# Antibody variants against the CH domain of smoothelin-like protein 2

The target is the calponin-homology (CH) domain of human smoothelin-like protein 2. The site is a largely helical surface, with a hydrophobic patch bordered by polar and charged residues.

Target sequence: SSIKQILLEWCRSKTLGYQHVDLQNFSSSWSDGMAFCALVHSFFPDAFDYNSLSPTQRQKNFELAFTMAENLANCERLIEVEDMMVMGRKPDPMCVFTYVQSLYNHLR

Starting antibody Fv: VH: QVQLQESGPGLVKPSQTLSLTCSFSGFSLSDPDNAVGWIRQPSGKGLEWLAHIYGSNFKAYNPSLKSRLTISKDTSKNQVSLKITSVTAADTAVYFCAHLDFGDELKEYWGQGTLVTVSS VL: DIQMTQSTSSLSASVGDRVTITCRASQSIIFSLNWYQQKPGKAVKLLIYYVDNLQSGVPSRFSGSGSGTDYTLTISSLQQEDFATYFCQQTDNMSLTFGQGTKLEIK

A model of the two together, with the target as the first chain:
């Protein structure tokens, strides 16, 4: 399996059972911020209430996930919230892959 | 097949702005899997990354140089430009542009480089 | 930023030798460790991406390995065309950093 596939399968395994997460790629699947929140929450389940989140609140979701990863796992922001908002529903797959790789390194 | 060619002024005076152009073929920066980056190498020294511009229009800059760098693209002309402001002798280097393809397999191809000398 | 260190700046070897070149990261990396070959007057070539994957067209005598902070490039049987400078590079954090390079010279 490719490195992208291995990392994606890891993300799927950690987010199993999380509503609103369906990881198929390193672009559109991450566009509403829910997958980032789910992944971080899977390692810090007491840090915030995942079930209160909505996929329609993209900016809030990115801010929560990036802040929690930074504060709890020392995973610095490689992508700013504004970057994700500007890229819209098809964020850059290299940027997402790079940040998810950093999450893998800091969370596991 | 992917080809990239750098062009630049050759000689630039201190304090001026260095402008570089990467002209390429074999891919498009309208495709989100593609990026073009700039890397430089001073004589007898290692490689230093400067910036990338992505098919998504995302831009990334070397943080130590960010205040002096501007990267842009013209997708219709298959060109990427880099500007470096306020140059000094420390900016004398061979400048390379490179294509990164983030498809199923990572692929990367570099141009031959262009020498830029900063001198009075 | 993650600093990449190639402690050996120059290495002498003969055709047919098995050669290893090492690279150390200032903090742990996982996937985005690449190796490049540079010959004077030539375009830089990506040899290996994501630690151990050969780019298309790269001879099978090249291999990569490592994990955490320690990574190696191996050339199993050195050929005349392999005398070059080799760089490691990481992209785990969107900020690309290169090792200082290891020049492989004819003994």
């Amino acid at each position: 399996s490719s490195i992208k596939q291995i990392l994606l399968e890891w993300c799927r395994s950690k987010t199993l059972g999380y509503q609103h997460v369906d990881l198929q790629n390193f672009s559109s699947s991450w566009s509403d911020g829910m997958a980032f929140c789910a992944l971080v929450h899977s390692f810090f389940p007491d840090a915030f209430d995942y079930n209160s989140l909505s996929p329609t609140q993209r900016q809030k979701n990115f801010e929560l996930a990036f802040t929690m990863a930074e504060n709890l796992a020392n995973c610095e922001r490689l992508i700013e919230v504004e970057d994700m908002m500007v890229m819209g529903r098809k964020p850059d797959p290299m940027c997402v892959f790079t940040y998810v790789q950093s999450l893998y390194n800091h969370l596991r | 097949q992917v080809q990239l060619q750098e062009s630049g002024p050759g000689l630039v005076k201190p304090s001026q702005t260095l402008s570089l152009t990467c002209s390429f073929s074999g891919f498009s920066l309208s495709d989100p899997d593609n990026a073009v980056g700039w890397i430089r190498q001073p004589s007898g020294k290692g490689l230093e990354w400067l910036a990338h511009i992505y098919g998504s229009n995302f831009k990334a800059y070397n943080p130590s140089l960010k205040s002096r760098l501007t990267i842009s693209k013209d997708t219709s002309k298959n060109q990427v430009s880099l500007k470096i402001t306020s140059v000094t002798a420390a900016d004398t280097a061979v400048y390379f542009c490179a294509h990164l393809d983030f498809g199923d397999e990572l692929k990367e191809y570099w141009g031959q480089g262009t020498l830029v000398t900063v001198s009075s | 930023d993650i600093q990449m260190t190639q402690s050996t700046s120059s290495l002498s070897a003969s055709v047919g030798d098995r050669v290893t070149i090492t690279c150390r990261a200032s903090q742990s990396i996982i996937f985005s460790l690449n190796w490049y070959q540079q010959k004077p007057g030539k375009a830089v070539k990506l040899l290996i991406y994501y630690v151990d994957n050969l780019q298309s067209g790269v001879p099978s005598r090249f291999s990569g390995s490592g994990s955490g902070t320690d990574y190696t490039l191996t050339i199993s049987s050195l050929q005349q065309e392999d005398f070059a400078t080799y760089f490691c590079q990481q992209t785990d954090n969107m900020s690309l950093t290169f090792g200082q390079g290891t020049k492989l010279e004819i003994k």

All structures, and all gains and losses in binding, are computed rather than measured. Numbering is sequential along each chain; binder residues carry VH or VL, and unprefixed residues are the target's. Each variant is built on and compared with the reference, the best design so far.

## The hydrophobic patch and its borders

VL Y50W + VL M94N is predicted to fall far short of the reference. VL Y50 lies against I3 and F97, and VL M94 against L78, C95 and T98. The variant has no reliable pose, but crowding by tryptophan or a polar amide on a nonpolar surface could be responsible.

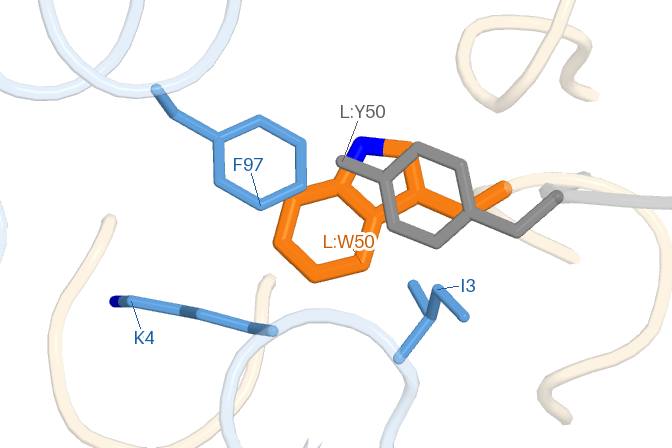
VL Y50W near I3, K4 and F97, with the old side chain gray, the new one orange and target residues blue. In every panel, a dashed line is a polar contact in that particular model; the description keeps to bonds found in a majority of the models.

If VH F102L + VL M94F is introduced, binding is expected to suffer badly. VH F102 touches K4, P93, target M94 and F97. Leucine may cover less of this surface, and a rigid ring may fit poorly where methionine could bend.

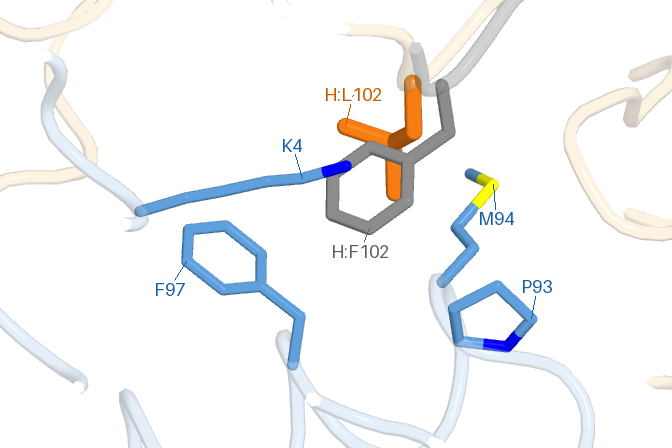
VH F102L with target K4, P93, M94 and F97.

With VH A35W + VL I30Q, predicted binding drops sharply. VH A35 has no stable target contact but may lack room for tryptophan, while glutamine makes the VL I30 contact with Y104 and N105 more polar. The new contacts are unresolved.

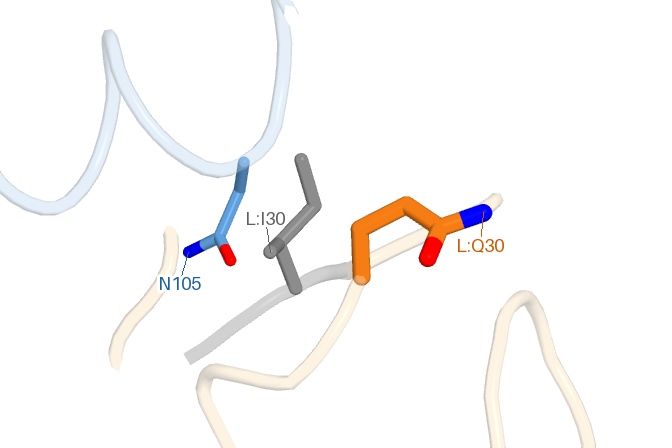
VL I30Q near N105, with the reference overlaid on the new pose.

For VH F58L + VH F102L, computed affinity is much lower. Two aromatic rings disappear, including the one against D83 and C95. No dependable pose emerges, so lost packing area is only a possible explanation.

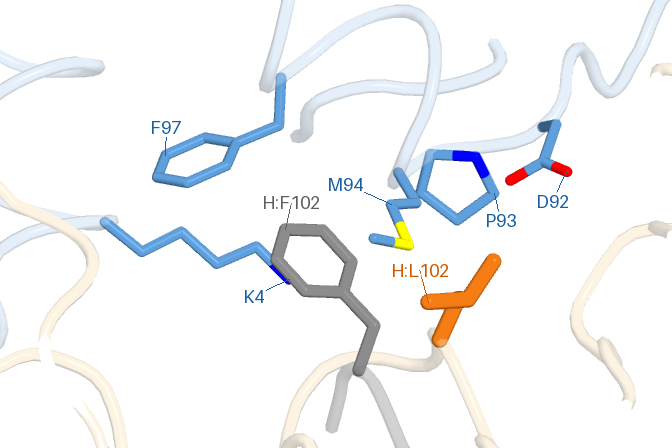
VH F102L with target K4, D92, P93, M94 and F97.

The VH D33L + VL D92L mutant should bind far less avidly than the reference. VH D33 only grazes P93, whereas VL D92 hydrogen-bonds to Q101, a polar partner that a leucine side chain cannot satisfy.

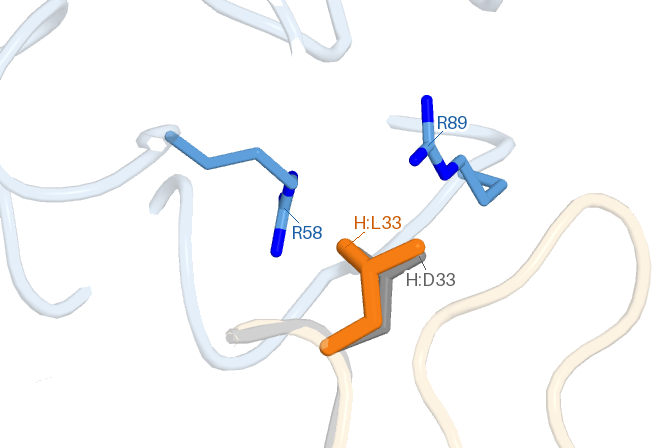
VH D33L near target R58 and R89, with the reference overlaid on the new pose.

VH F102L + VL Y50M is predicted to underperform the reference by a wide margin. Both original rings meet F97, and their nonaromatic replacements may enclose it less well, although the variant cannot be placed reliably.

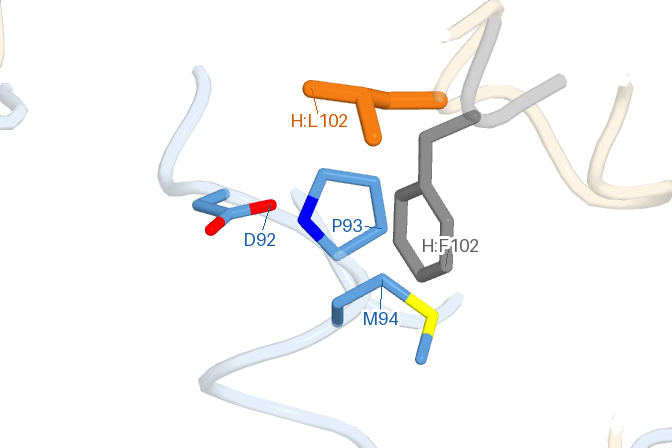
VH F102L near target D92, P93 and M94, with the reference overlaid.

If VH D33Y + VL F31L is introduced, the expected result is severe impairment. VL F31 spans I3, L7, Q101 and Y104, a surface leucine may underfill. Tyrosine also adds bulk near P93, and the two effects cannot be separated.

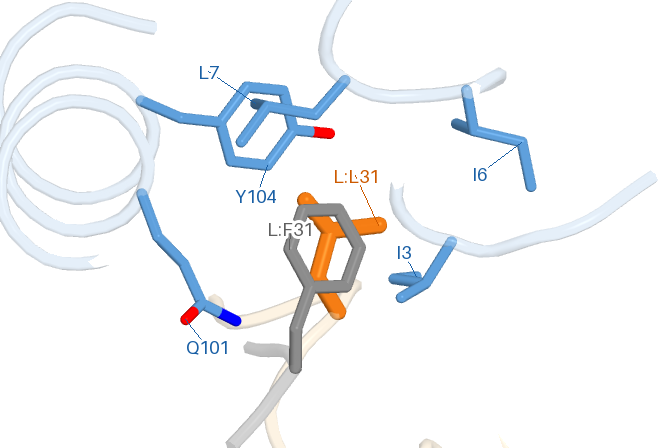
VL F31L with I3, I6, L7, Q101 and Y104.

## The heavy-chain loops near C95 and K4

With VH F58Y + VH G103Q, predicted binding goes up. Tyrosine keeps an aromatic ring against D83 and C95. VH Q103 loses the backbone hydrogen bond to K4 and only brushes it, but VH L106 gains contact with target M94 and F97, suggesting that CDR-H3 settles differently. Neither mutation can be credited alone, and both enter the reference.

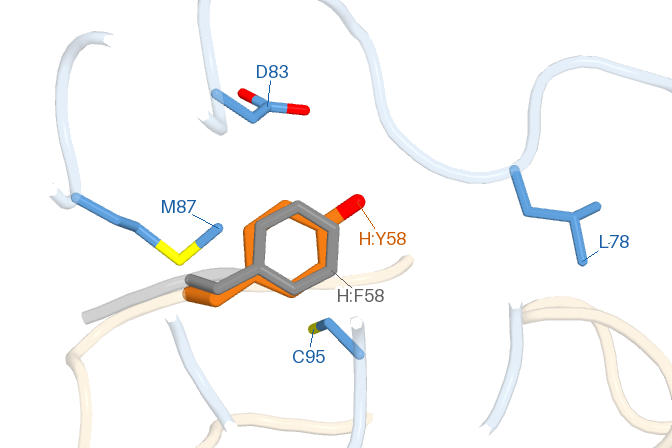
VH F58Y with L78, D83, M87 and C95.

For VH N34Y + VH Y58S, computed affinity falls steeply. Serine removes the ring beside D83 and C95, while tyrosine may be too large where VH N34 skims target M94. The resulting arrangement is uncertain.

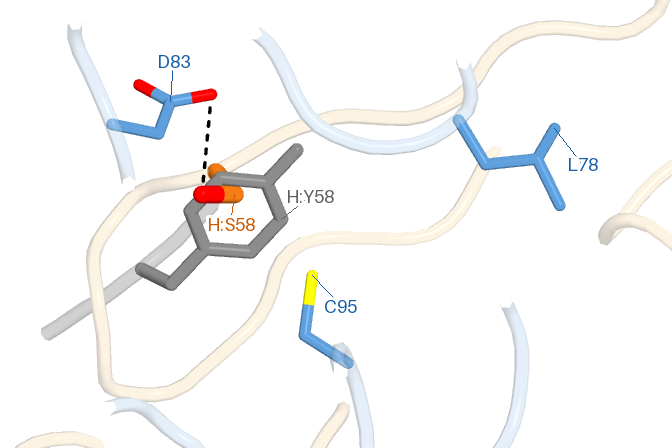
VH Y58S with L78, D83 and C95.

## The light-chain face around Q101

The VL F31Y + VL Y50H mutant should bind much more weakly than the reference. VL F31 contacts I3, Q101 and Y104, and VL Y50 contacts I3 and F97. Both replacements are more polar rings, so aromaticity alone appears insufficient in at least one position.

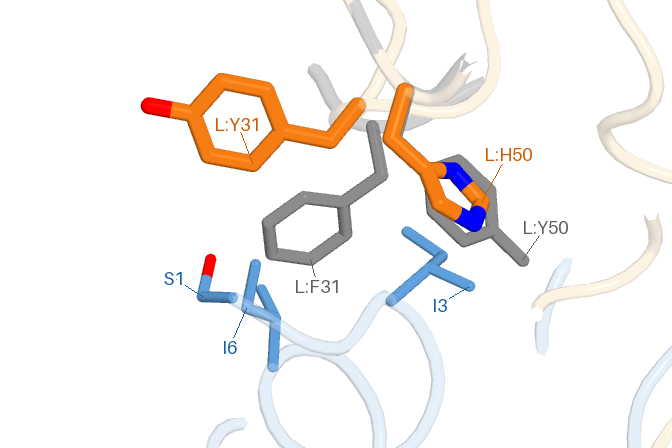
VL F31Y + VL Y50H near S1, I3 and I6, with the reference overlaid.

VL I30M + VL D92L ranks far below the reference in predicted binding. Methionine replaces a compact, branched contact with Y104 and N105. VL D92 now touches the target only lightly, but its mostly polar neighbors, including Q101, S102 and N105, may disfavor leucine.

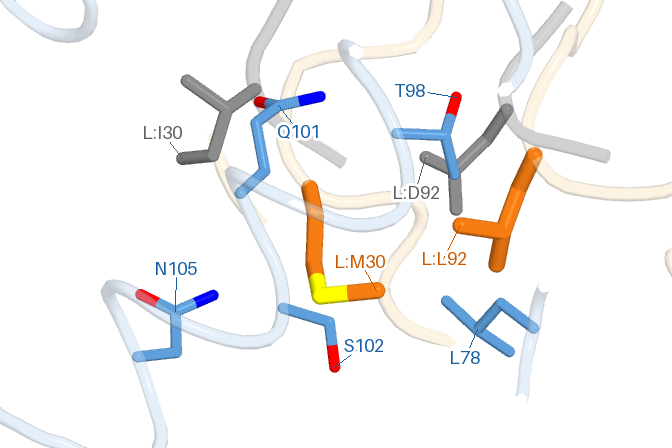
VL I30M + VL D92L near L78, T98, Q101, S102 and N105, with the reference overlaid.

If VH E105S + VL M94N is introduced, a large loss of binding is expected. Serine removes a negative charge near K4. Asparagine again replaces the methionine against L78, C95 and T98, consistent with a need for nonpolar reach there.

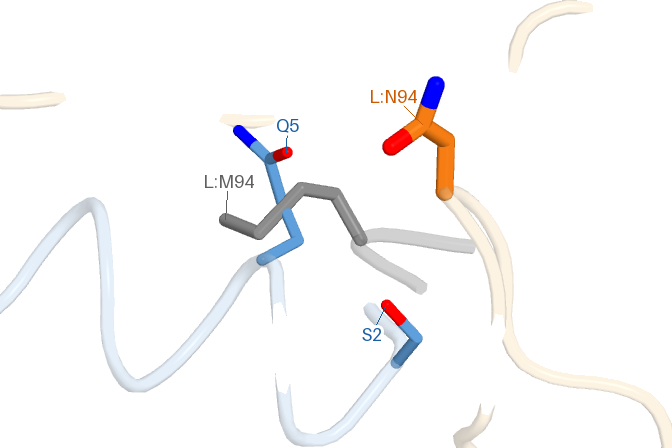
VL M94N near S2 and Q5, with the reference overlaid on the new pose.

With VL D92L + VL N93G, modelled binding declines greatly. Glycine removes the side chain beside L78 and may loosen CDR-L3. All three variants containing VL D92L fare poorly, although none isolates it.

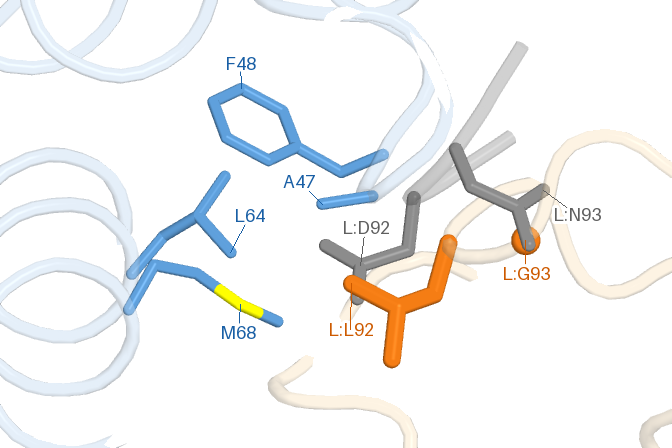
VL D92L + VL N93G near A47, F48, L64 and M68, with the reference overlaid on the new pose.

For VH L106V + VL S32N, predicted affinity is far lower. Valine may not reach target M94 and F97 as leucine does, and asparagine may crowd Q101, which VL S32 just reaches. No trustworthy pose confirms either explanation.

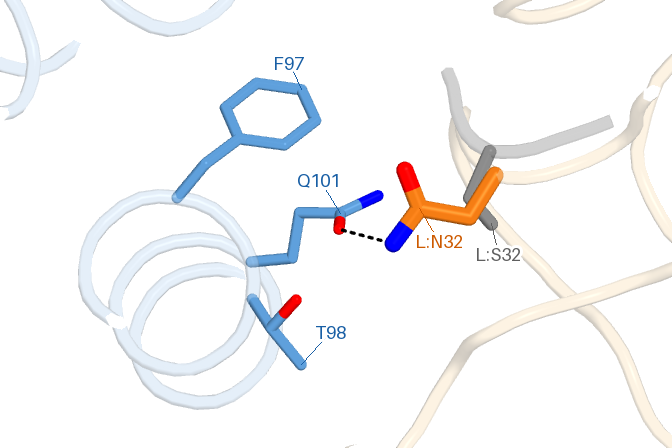
VL S32N near F97, T98 and Q101, with the reference overlaid.

The VH D33M + VL F31D mutant should hold the target far less tightly. VH D33 makes only marginal contact with target P93 and M94. At VL F31, a charge replaces a ring against I3 and Y104, probably costing both packing and desolvation energy.

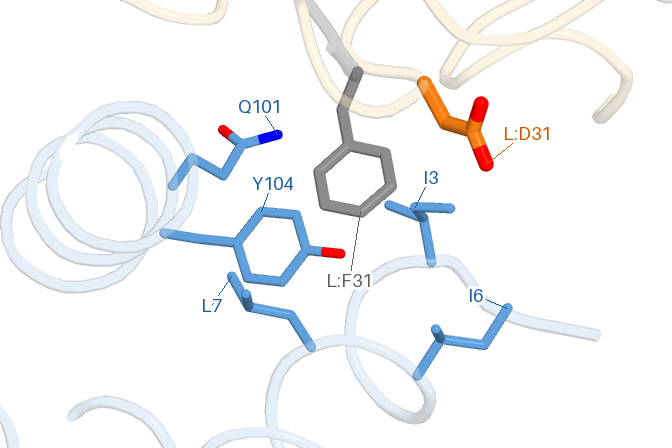
VL F31D with I3, I6, L7, Q101 and Y104.

## Around target residues K90 to M94

VH S56K + VL I29Y is predicted to trail the reference badly. The small VH S56 hydrogen-bonds to target D92, and lysine may be too long despite its complementary charge. VL I29 has no persistent target contact, so tyrosine could act by distorting CDR-L1.

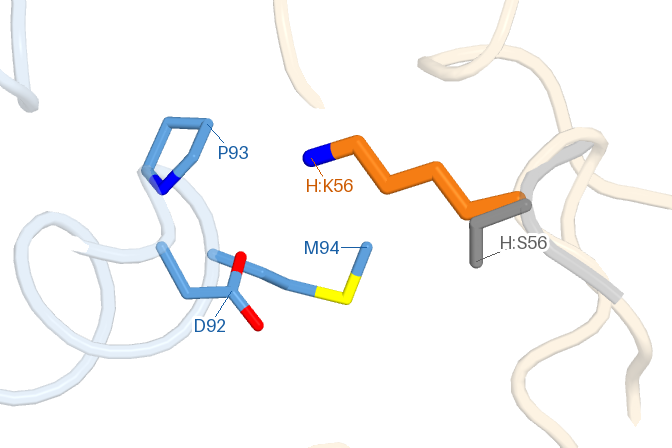
VH S56K near target D92, P93 and M94, with the reference overlaid.

If VH D33I + VH F102E is introduced, binding is expected to weaken greatly. Isoleucine alters a peripheral contact, while glutamate replaces the ring among K4, F26, P93, target M94 and F97. This mostly nonpolar setting probably suits a carboxylate poorly.

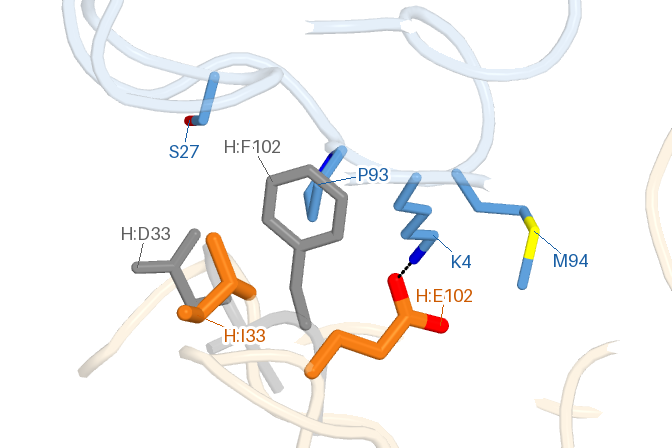
VH D33I + VH F102E near target K4, S27, P93 and M94, with the reference overlaid.

With VH G55W + VH L100T, predicted binding rises greatly. Where glycine has no lasting contact, tryptophan lies against target K90 and D92, plausibly extending the interface with its broad ring. Threonine keeps the contact with target M94, which VH A35 now also touches. VH S56 gains a backbone hydrogen bond to target D92, while VL M94 loses L78. Both mutations are carried forward, their separate contributions unknown.

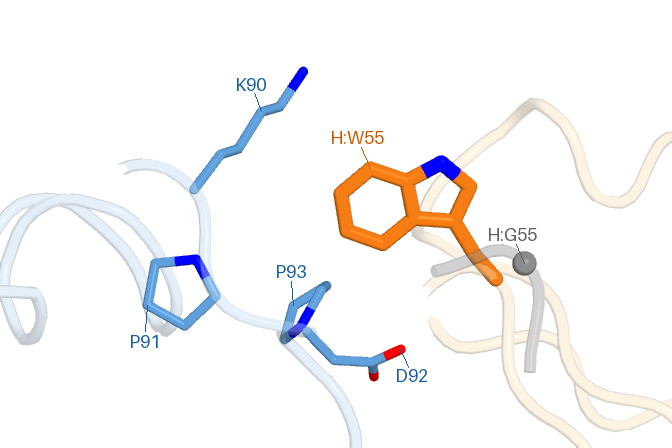
VH G55W with target K90, P91, D92 and P93.

## The contacts at M87 and Q101

For VH Y58F + VL S32A, computed affinity is higher. Phenylalanine gives up a hydrogen bond to the L78 backbone but stays against D83, M87 and C95. Alanine loses the serine's hydrogen bond to Q101, which instead bonds to VL Y50 and the VL T91 backbone, perhaps because the smaller residue leaves room. VL F31 shifts from I3 to I6. The pair is retained.

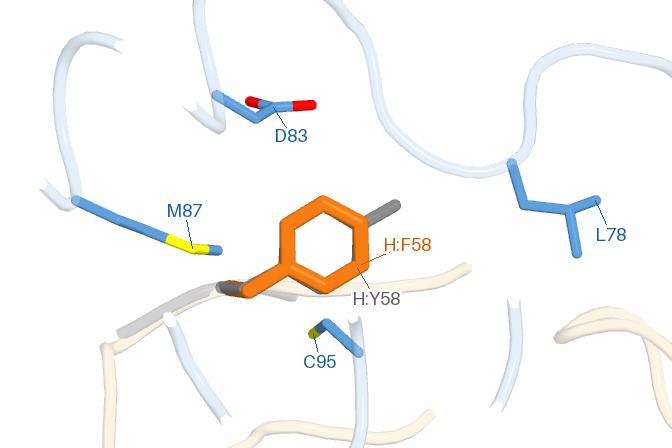
VH Y58F with L78, D83, M87 and C95.

## The whole interface

The best design carries VH G55W + VH L100T + VH G103Q + VL S32A, with VH F58 restored. It has a confidently modelled interface and is predicted to bind far better than the start.

Final sequence: VH: QVQLQESGPGLVKPSQTLSLTCSFSGFSLSDPDNAVGWIRQPSGKGLEWLAHIYWSNFKAYNPSLKSRLTISKDTSKNQVSLKITSVTAADTAVYFCAHTDFQDELKEYWGQGTLVTVSS VL: DIQMTQSTSSLSASVGDRVTITCRASQSIIFALNWYQQKPGKAVKLLIYYVDNLQSGVPSRFSGSGSGTDYTLTISSLQQEDFATYFCQQTDNMSLTFGQGTKLEIK

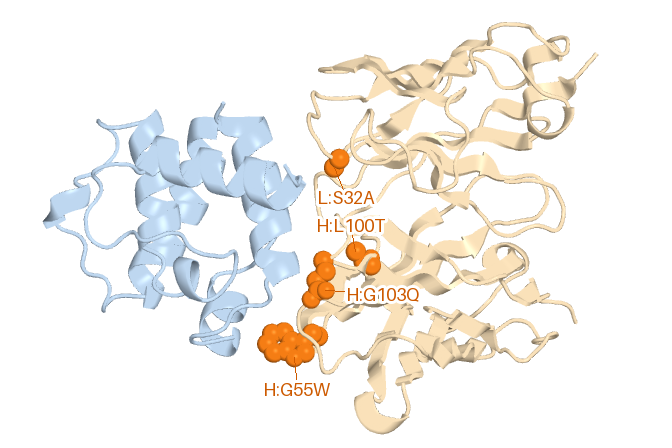
The final complex, with the target pale blue, the binder pale orange and side chains that differ from the start as orange spheres.

The predictions favor an interface carried by aromatic rings: VH F102 against target P93, M94 and F97, VH Y54 and VH W55 around target D92, VH F58 by M87 and C95, and VL F31 and VL Y50 between the N-terminal helix and Q101. Aliphatic side chains at VH L106, VL I30 and VL M94 complete the packing. The favored polar contacts come from a small hydrogen-bonding residue at VH S56 and from VL D92, which bonds to N105 in the final model, while a small residue at VL A32 accommodates Q101.

Because every mutation comes paired with another, single-position preferences remain inferences. On that basis, the predictions advise against shrinking or charging the central rings, making nonpolar contacts polar, and putting leucine at VL D92 or a long side chain at VH S56. They favor added bulk where it can reach uncovered surface, as beside K90.